The binder covers a mostly helical surface of dihydropteroate synthase, where leucine, phenylalanine and proline side chains lie among charged and polar residues, next to a short glycine-containing loop. The binder is a helical minibinder of 94 residues.

Target sequence: MSAPASVRTIQCGRRTLLLQRTLIMGVVNVTPDSFSDGGLFLATECAVKHAKRLVEEGADIVDVGGESSRPGSDPVSEEEELNRVGPVVTALVKNLNVPISIDTYKPRTADRCLDLGATMVNDITGLRCADMRQVVARHDVPAVIMHMKGEPKTMQQNPSYGDVVSDVKDFLSRRALAAEQSGVRQVVIDPGIGFGKTVAHNMTLLRRLSEFKELPYPVLIGVSRKSSLGQITGAPVDERLPGTLAATAIAVLNGADVVRVHDVKECRQAVQIAEAIRSA

Starting binder sequence: GGANPSPEEQARLDEELKRLGREVARRQKAGETTKATKDEERDNKKLARHMKRVLKKSNPDSLASDYAAFKLDQLERYIKRRRRERLQREGLIP

Folding the sequences together gives this model.
Amino acid sequence: MSAPASVRTIQCGRRTLLLQRTLIMGVVNVTPDSFSDGGLFLATECAVKHAKRLVEEGADIVDVGGESSRPGSDPVSEEEELNRVGPVVTALVKNLNVPISIDTYKPRTADRCLDLGATMVNDITGLRCADMRQVVARHDVPAVIMHMKGEPKTMQQNPSYGDVVSDVKDFLSRRALAAEQSGVRQVVIDPGIGFGKTVAHNMTLLRRLSEFKELPYPVLIGVSRKSSLGQITGAPVDERLPGTLAATAIAVLNGADVVRVHDVKECRQAVQIAEAIRSA
Amino acid sequence: GGANPSPEEQARLDEELKRLGREVARRQKAGETTKATKDEERDNKKLARHMKRVLKKSNPDSLASDYAAFKLDQLERYIKRRRRERLQREGLIP
């Protein structure tokens, strides 16, 4: 079934996502808290139940990751990453009717998860690695290219830009071109809120988000529970839902095509309200 | 066979599949600090055959089956890698 004329789409294998409304990407982090062998299966079970709940609440895409990308985090080995996400992807592909995105910058993890039936790659390094571009192209899936300045361990140490919007747009354009030259046919761009940026940079990106619509790619943005919200409001991470809803609604008003959120039920309402305002 | 196990049999199979997946993880971790040997390869191949038998009996829709199927694939890739490491160390391949 083809999309109506003028409707932009994202083709995820056999599923077509229509950009008639802002889509919701629900976050699933597979992070076992235990070092025992039994902890990994429990984490798998919890992640699968969580993903099912997010879809019931309105997620259009489920984004599965096994490595933290928060500032100061340490890398996880490829083998450990696959141990965390592989069983989850296997189960979700069988049980869910929405595309599964794999949140990884490691080409072999992506290749394995795409073989398991994931149909989108979300890469915080912006497809920096040529091998990753080849994996995405070979599987013919969409990829999210995110801007990050620096590396997760040190990226928040005095990040600097000329004009953050122009600088991030230039970065995303260059990485999208490199991906397209490698055969990647579908790029989604993400300004990377909180990745090598001050609070002021992040708020400027959010305020001027519509300028990213000048590029010929869907715009994805994740503001959910980010530390910038807490720096503005004083809220700890578990109390950032009101700030998340406000920032998500503003992102939608300013043209976001996809919002990446942890709290799908609540954020769906914020998206609906923002869309109603935008269409008024 | 042709019918899914009873709920009681499936619960037993689920526990066995989870145990087998943990055993694969344990062997991969132990291998980080040990040399690959023929005995190891033989033991891992035996584990893989046992996992295949249990998976064949199990409801393929159970989460434990999905978990164990993924771990079985990892084990089979691991067996190939460890064999290559051994043969290279022994000078039998480049």
């Amino acid at each position: 079934m083809s999309a109506p004329a003028s409707v932009r789409t994202i083709q995820c294998g056999r599923r077509t996502l229509l950009l008639q409304r802002t889509l919701i990407m629900g976050v699933v982090n597979v992070t076992p808290d235990s070092f025992s062998d039994g902890g990994l299966f429990l984490a798998t079970e919890c992640a699968v139940k969580h993903a099912k709940r997010l879809v019931e609440e309105g997620a259009d895409i489920v984004d599965v990751g096994g490595e933290s990308s928060r500032p100061g985090s340490d890398p996880v080995s490829e083998e450990e990453e696959l141990n965390r996400v592989g069983p989850v992807v296997t189960a979700l592909v069988k049980n869910l009717n929405v595309p599964i995105s794999i949140d990884t910058y490691k080409p072999r993890t992506a290749d394995r998860c795409l073989d398991l039936g994931a149909t989108m790659v979300n890469d915080i390094t912006g497809l920096r690695c040529a091998d990753m571009r080849q994996v995405v192209a070979r599987h013919d899936v969409p990829a999210v290219i995110m801007h990050m300045k620096g590396e997760p361990k040190t990226m928040q140490q005095n990040p600097s830009y000329g004009d953050v919007v122009s600088d991030v747009k230039d970065f995303l354009s260059r990485r999208a071109l490199a991906a397209e030259q490698s055969g990647v046919r579908q790029v989604v761009i993400d300004p990377g809120i909180g990745f090598g940026k001050t609070v002021a940079h992040n708020m400027t990106l959010l305020r001027r988000l519509s300028e990213f619509k000048e590029l010929p790619y869907p715009v994805l943005i994740g503001v959910s529970r980010k530390s910038s919200l807490g720096q503005i409001t004083g809220a700890p991470v578990d109390e950032r839902l009101p700030g998340t809803l406000a920032a998500t609604a503003i992102a939608v008003l300013n043209g976001a095509d996809v919002v990446r959120v942890h709290d799908v039920k609540e954020c769906r309402q914020a998206v609906q309200i923002a869309e109603a305002i935008r269409s008024a | 066979g042709g019918a899914n196990p009873s709920p009681e049999e499936q619960a037993r199979l689920d526990e066995e599949l989870k145990r087998l997946g943990r055993e694969v993880a344990r062997r991969q971790k132990a291998g980080e600090t040990t040399k690959a040997t023929k005995d190891e390869e033989r033991d891992n191949k035996k584990l893989a055959r046992h996992m295949k038998r249990v998976l064949k009996k199990s409801n393929p829709d159970s989460l434990a089956s999905d978990y164990a199927a993924f771990k079985l694939d990892q084990l089979e890739r691991y067996i190939k890698r460890r064999r290559r490491e051994r043969l290279q160390r022994e000078g039998l391949i480049p």

All structures and outcomes here are computed, not measured: each effect reflects how a predicted interface is rated. Each candidate carries one binder substitution and is compared with the current lead, initially the starting design.

## Candidate 1: position 66

Problem: What does p.Asp66Ser do in the binder's third helix?

Solution: Predicted affinity is about the same, and the starting design stays the current lead. Asp66 rests against the target's Thr90, Ala91 and Lys94, forming a salt bridge with the lysine. Serine keeps the Ala91 contact and hydrogen-bonds to Lys94, which suggests that the negative charge is dispensable.

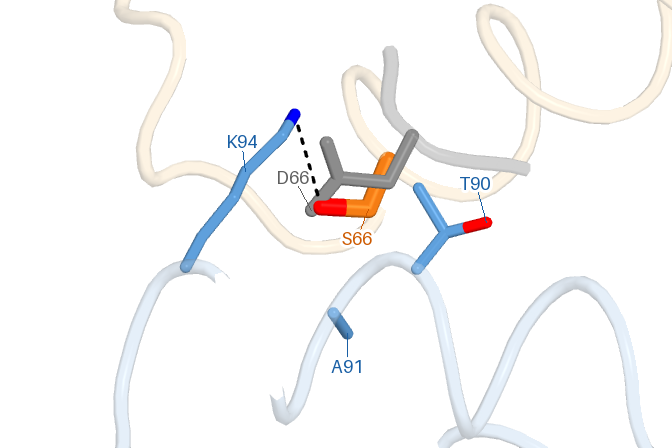
The p.Asp66Ser site, with the old side chain in gray, the new one in orange, and target residues Thr90, Ala91 and Lys94 in blue. Each close-up shows one of several predicted models, with close polar atoms joined by dashes; the text follows the consensus of the predictions, so the two can differ.

## Candidate 2: position 22

Problem: How does the charge reversal p.Arg22Asp fare in the first helix?

Solution: Predicted affinity increases, and this candidate becomes the current lead. Arginine lies against target Asp37, whereas aspartate hydrogen-bonds to the backbone of target Phe41. That residue is near the start of a helix, where exposed backbone amides probably suit a carboxylate. Elsewhere, binder Gln28 gains a hydrogen bond to target Asn83, and binder Tyr67 gains contacts with the target's Thr44 and Phe41 backbone.

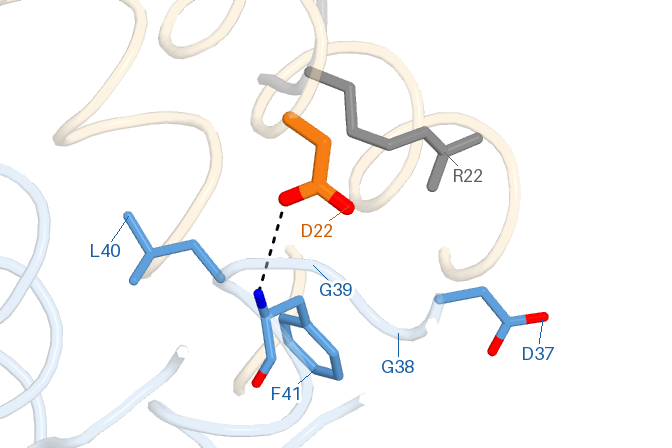
The p.Arg22Asp substitution beside the target segment from Asp37 to Phe41.

## Candidate 3: position 81

Problem: What follows from p.Arg81Glu, a charge reversal in the third helix?

Solution: The candidate ranks worse, so Arg81 stays. Arginine forms a salt bridge with target Glu79, while glutamate finds no lasting partner. Losing that attraction, and perhaps bringing two acids near each other, is the likely cost.

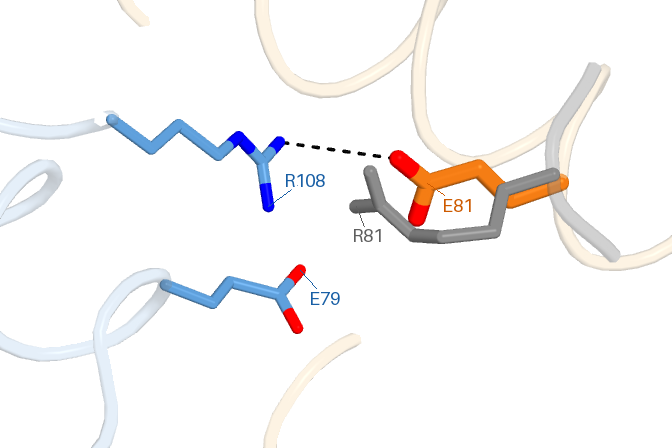
The p.Arg81Glu substitution with target Glu79 and Arg108.

## Candidate 4: position 71

Problem: How does the third helix respond to p.Lys71Met?

Solution: Predicted affinity increases greatly, and Met71 joins Asp22 in the current lead. Lysine touches target Asn83 and hydrogen-bonds to its side chain and backbone. Methionine gives up those bonds but stays against Asn83 and also reaches target Leu40. A flexible, uncharged side chain probably suits the space beside this leucine better than a charge that prefers water.

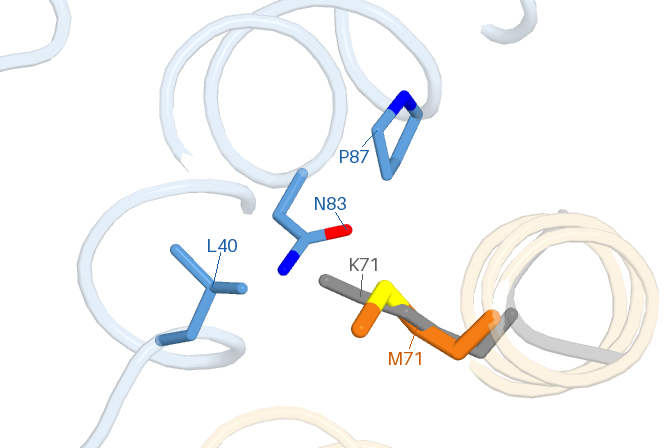
The p.Lys71Met substitution among target Leu40, Asn83 and Pro87.

## Candidate 5: position 39

Problem: Does p.Asp39Glu, in the second helix, make a difference?

Solution: The ranking hardly moves, and the substitution is left out. Neither acid makes steady contact with the target, so the extra length apparently has nothing to act on.

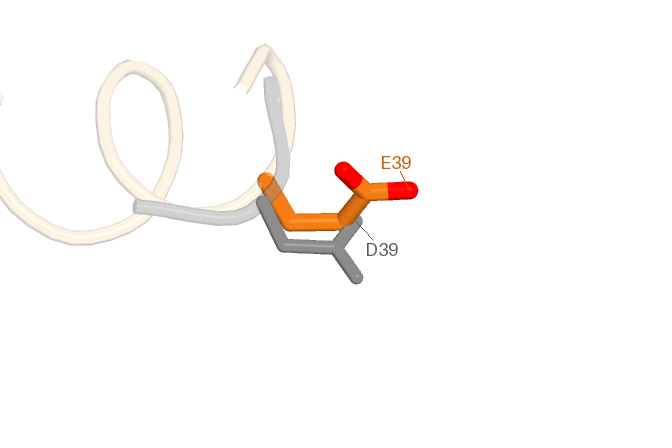
The p.Asp39Glu site, with no target residue near enough to be drawn.

## Candidate 6: position 70

Problem: What is the effect of p.Phe70Val in the third helix?

Solution: It is strongly disfavored by the calculation, and Phe70 is retained. The aromatic ring spans the target's Leu82, Gly86, Pro87, Arg112 and Leu116. Valine keeps Gly86 and Pro87 and adds target Thr90, but loses the rest, so it seems too small for this patch despite being hydrophobic. Binder Gln28 and Gln74 also lose their respective hydrogen bonds to target Glu79 and Arg112.

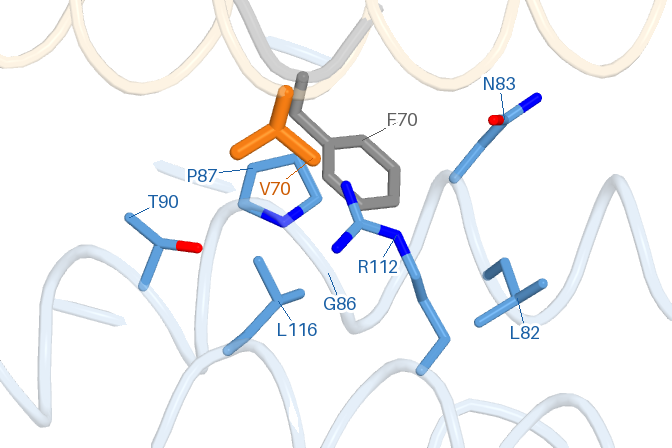
The p.Phe70Val substitution with target residues including Leu82, Gly86, Pro87, Thr90 and Leu116.

## Candidate 7: position 22

Problem: What happens when p.Asp22Glu lengthens this first-helix acid?

Solution: Predicted affinity holds steady, and the current lead keeps Asp22. Both acids hydrogen-bond to the backbone of target Leu40 and Phe41, with aspartate leaning on target Gly39 and glutamate on Leu40. Presenting a carboxylate to this backbone appears to matter more than side-chain length.

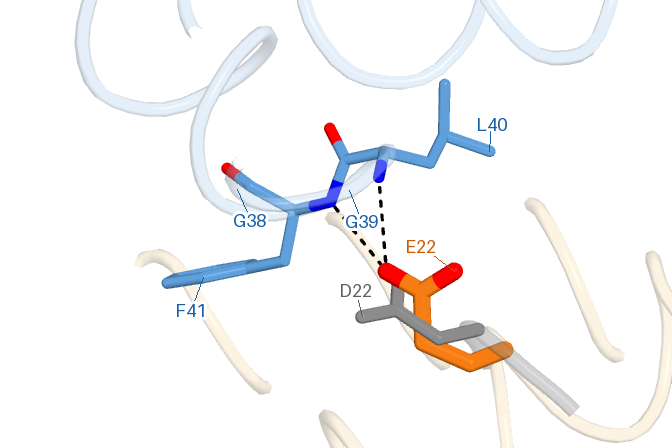
The p.Asp22Glu substitution beside target Gly38, Gly39, Leu40 and Phe41.

## Candidate 8: position 28

Problem: How does p.Gln28Arg, which adds a positive charge to the first helix, compare?

Solution: Predicted affinity decreases sharply, so Gln28 remains. Glutamine fits against target Glu79 and hydrogen-bonds to both it and target Asn83. Arginine still bonds to Asn83 and makes a salt bridge with Glu79. These contacts look reasonable and do not explain the drop.

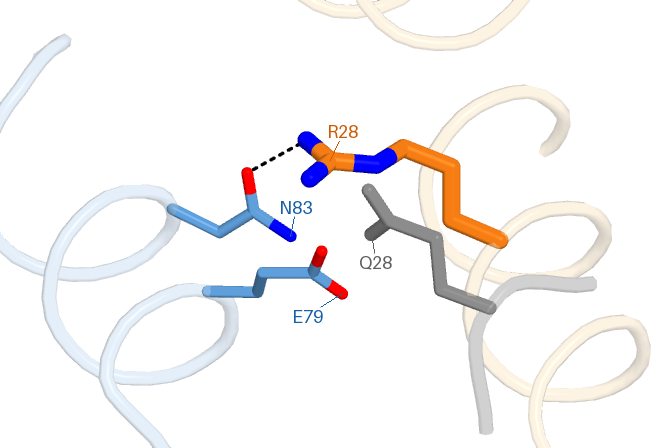
The p.Gln28Arg substitution with target Glu79 and Asn83.

## Candidate 9: position 70

Problem: What comes of exchanging a ring for an acid with p.Phe70Glu?

Solution: This candidate ranks far worse and is set aside. The calculation cannot place the binder reliably, so the new contacts are unknown. A plausible reading is that a carboxylate cannot replace the ring's nonpolar packing against target Leu82, Pro87 and Leu116, even with target Arg112 nearby.

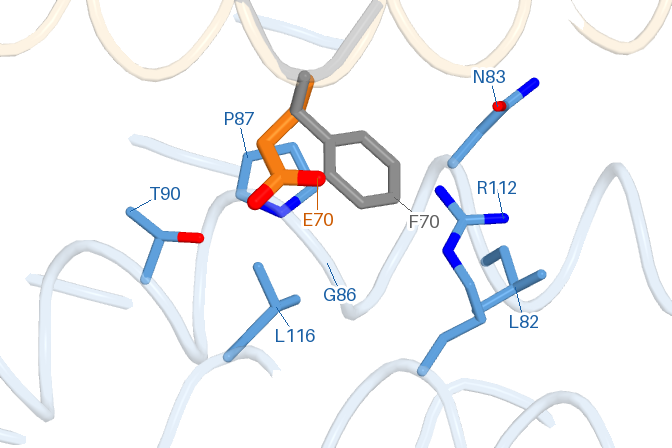
The p.Phe70Glu variant laid onto the current lead's pose, near target Leu82, Pro87, Arg112 and Leu116.

## Candidate 10: position 70

Problem: Where does the shorter acid of p.Phe70Asp rank?

Solution: It too ranks far worse, leaving the current lead unchanged. Again no trustworthy arrangement of the complex emerges. Together with valine and glutamate, aspartate suggests that the patch under binder Phe70 calls for both bulk and hydrophobicity.

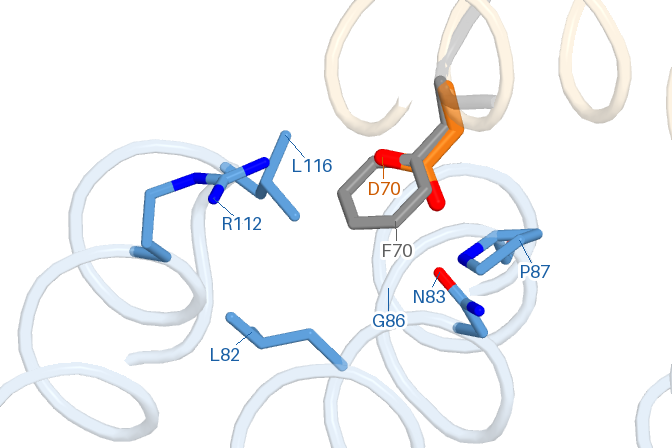
The p.Phe70Asp variant superimposed on the current lead's pose, near target Leu82, Pro87, Arg112 and Leu116.

## Candidate 11: position 66

Problem: What does a branched, nonpolar side chain do in p.Asp66Ile?

Solution: The calculation favors it, and Ile66 is carried into the current lead. Aspartate touches target Thr90 and pairs with target Lys94. Isoleucine forgoes the salt bridge and settles against target Thr90 and Ala91, while the backbone of binder Pro60 loses its hydrogen bond to Lys94. Since serine makes little difference here, albeit in the starting design, nonpolar packing is a likelier cause than charge removal alone.

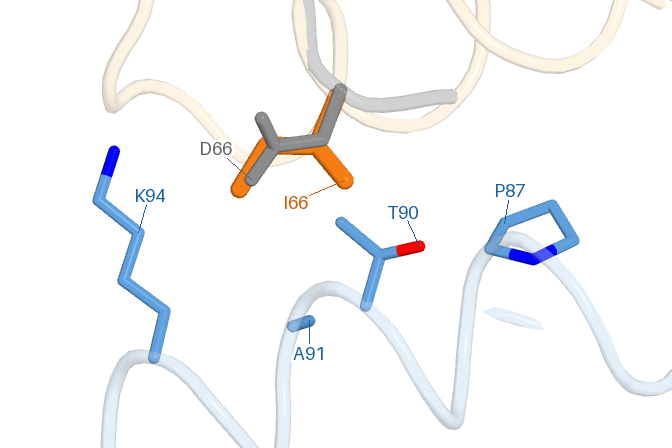
The p.Asp66Ile substitution with target Pro87, Thr90, Ala91 and Lys94.

## Candidate 12: position 35

Problem: Does p.Lys35Pro, in a binder loop, shift the ranking?

Solution: The two designs rank about level, and Lys35 stays. Neither residue engages the target consistently. Proline restricts backbone motion, but any stiffening brings no evident advantage.

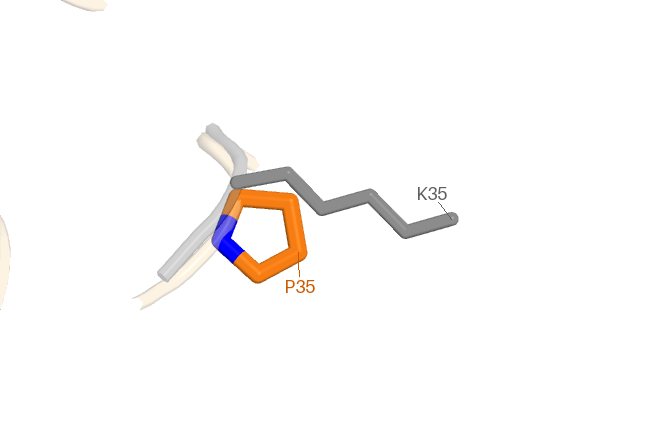
The p.Lys35Pro site, with no target residue close enough to show.

## Candidate 13: position 25

Problem: What results from placing a larger, polar residue in the first helix with p.Ala25Gln?

Solution: There is little change in predicted affinity, so the current lead keeps Ala25. Alanine only grazes target Leu40 and Asn83, whereas glutamine lies against Leu40 and hydrogen-bonds to target Glu80. The cost of ordering a flexible side chain and stripping its water may offset these contacts.

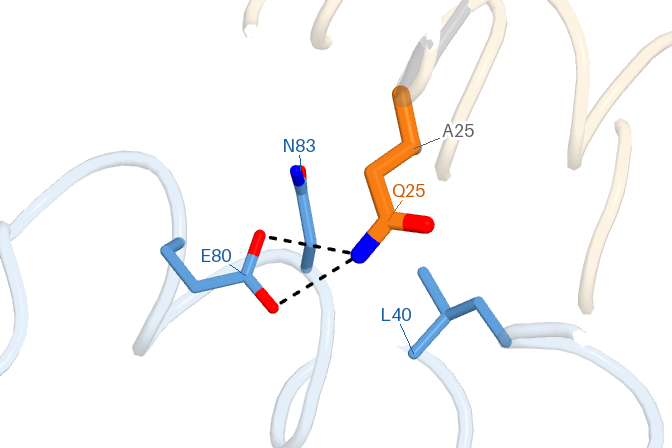
The p.Ala25Gln substitution among target Leu40, Glu80 and Asn83.

## Candidate 14: position 29

Problem: How does the calculation treat p.Lys29His in the first helix?

Solution: It is neither favored nor disfavored, and is not adopted. Lysine just brushes target Glu80, and histidine has no persistent contact, so there is probably little to lose.

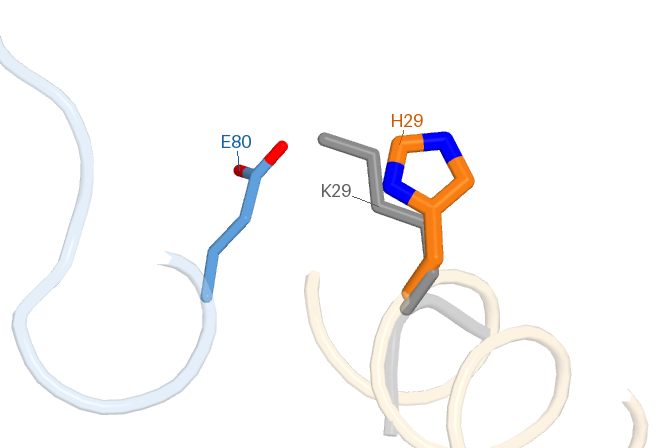
The p.Lys29His substitution near target Glu80.

## Candidate 15: position 18

Problem: What does p.Lys18Ile change in the first helix?

Solution: Predicted affinity is essentially unchanged, and Lys18 remains. Both side chains rest on target Phe41, suggesting that lysine's hydrocarbon stem serves about as well as isoleucine.

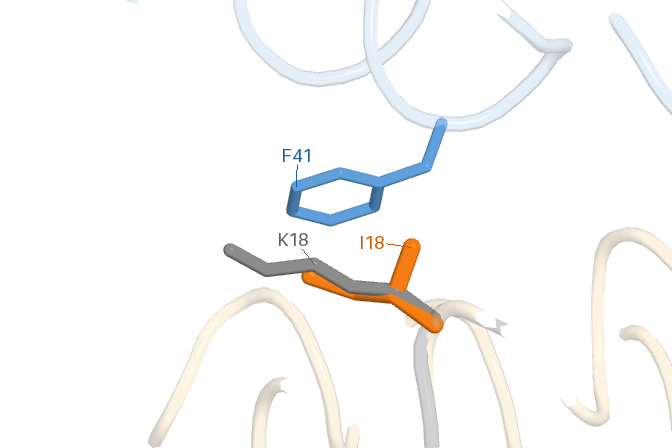
The p.Lys18Ile substitution beside target Phe41.

## What the predictions favor

The best design overall combines p.Arg22Asp, p.Asp66Ile and p.Lys71Met. It ranks far better than the start, and its interface is predicted with confidence.

Its sequence: GGANPSPEEQARLDEELKRLGDEVARRQKAGETTKATKDEERDNKKLARHMKRVLKKSNPDSLASIYAAFMLDQLERYIKRRRRERLQREGLIP

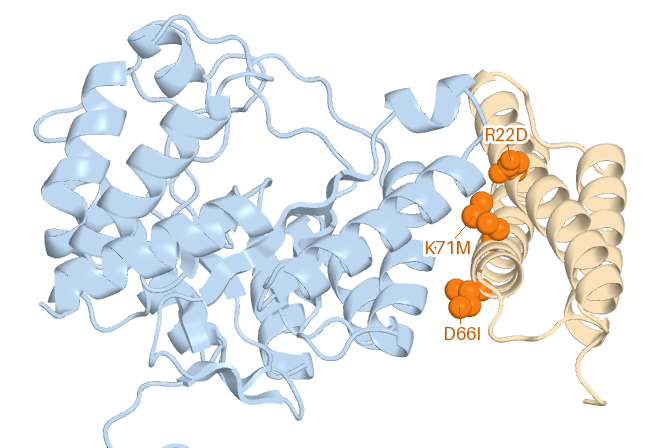
The whole final complex, with the target in pale blue, the binder in pale orange, and the side chains from p.Arg22Asp, p.Asp66Ile and p.Lys71Met as orange spheres.

Against this target, the predictions favor a nonpolar face on the binder's third helix: a large ring at position 70 over target Leu82, Pro87 and Leu116, methionine at 71 beside target Leu40, and isoleucine at 66 against target Thr90 and Ala91. Binder Leu63, Ala64 and Tyr67 extend this face over target Phe41, although no candidate tests them.

Around that core, they favor an acid of either length at binder position 22 for the backbone of target Leu40 and Phe41, glutamine at 28 for target Glu79 and Asn83, and arginine at 81 for Glu79. The substitutions tried at binder positions 18, 25, 29, 35 and 39 matter little. The calculation argues against valine or an acid at 70, glutamate at 81, and arginine at 28, despite the salt bridge that arginine offers.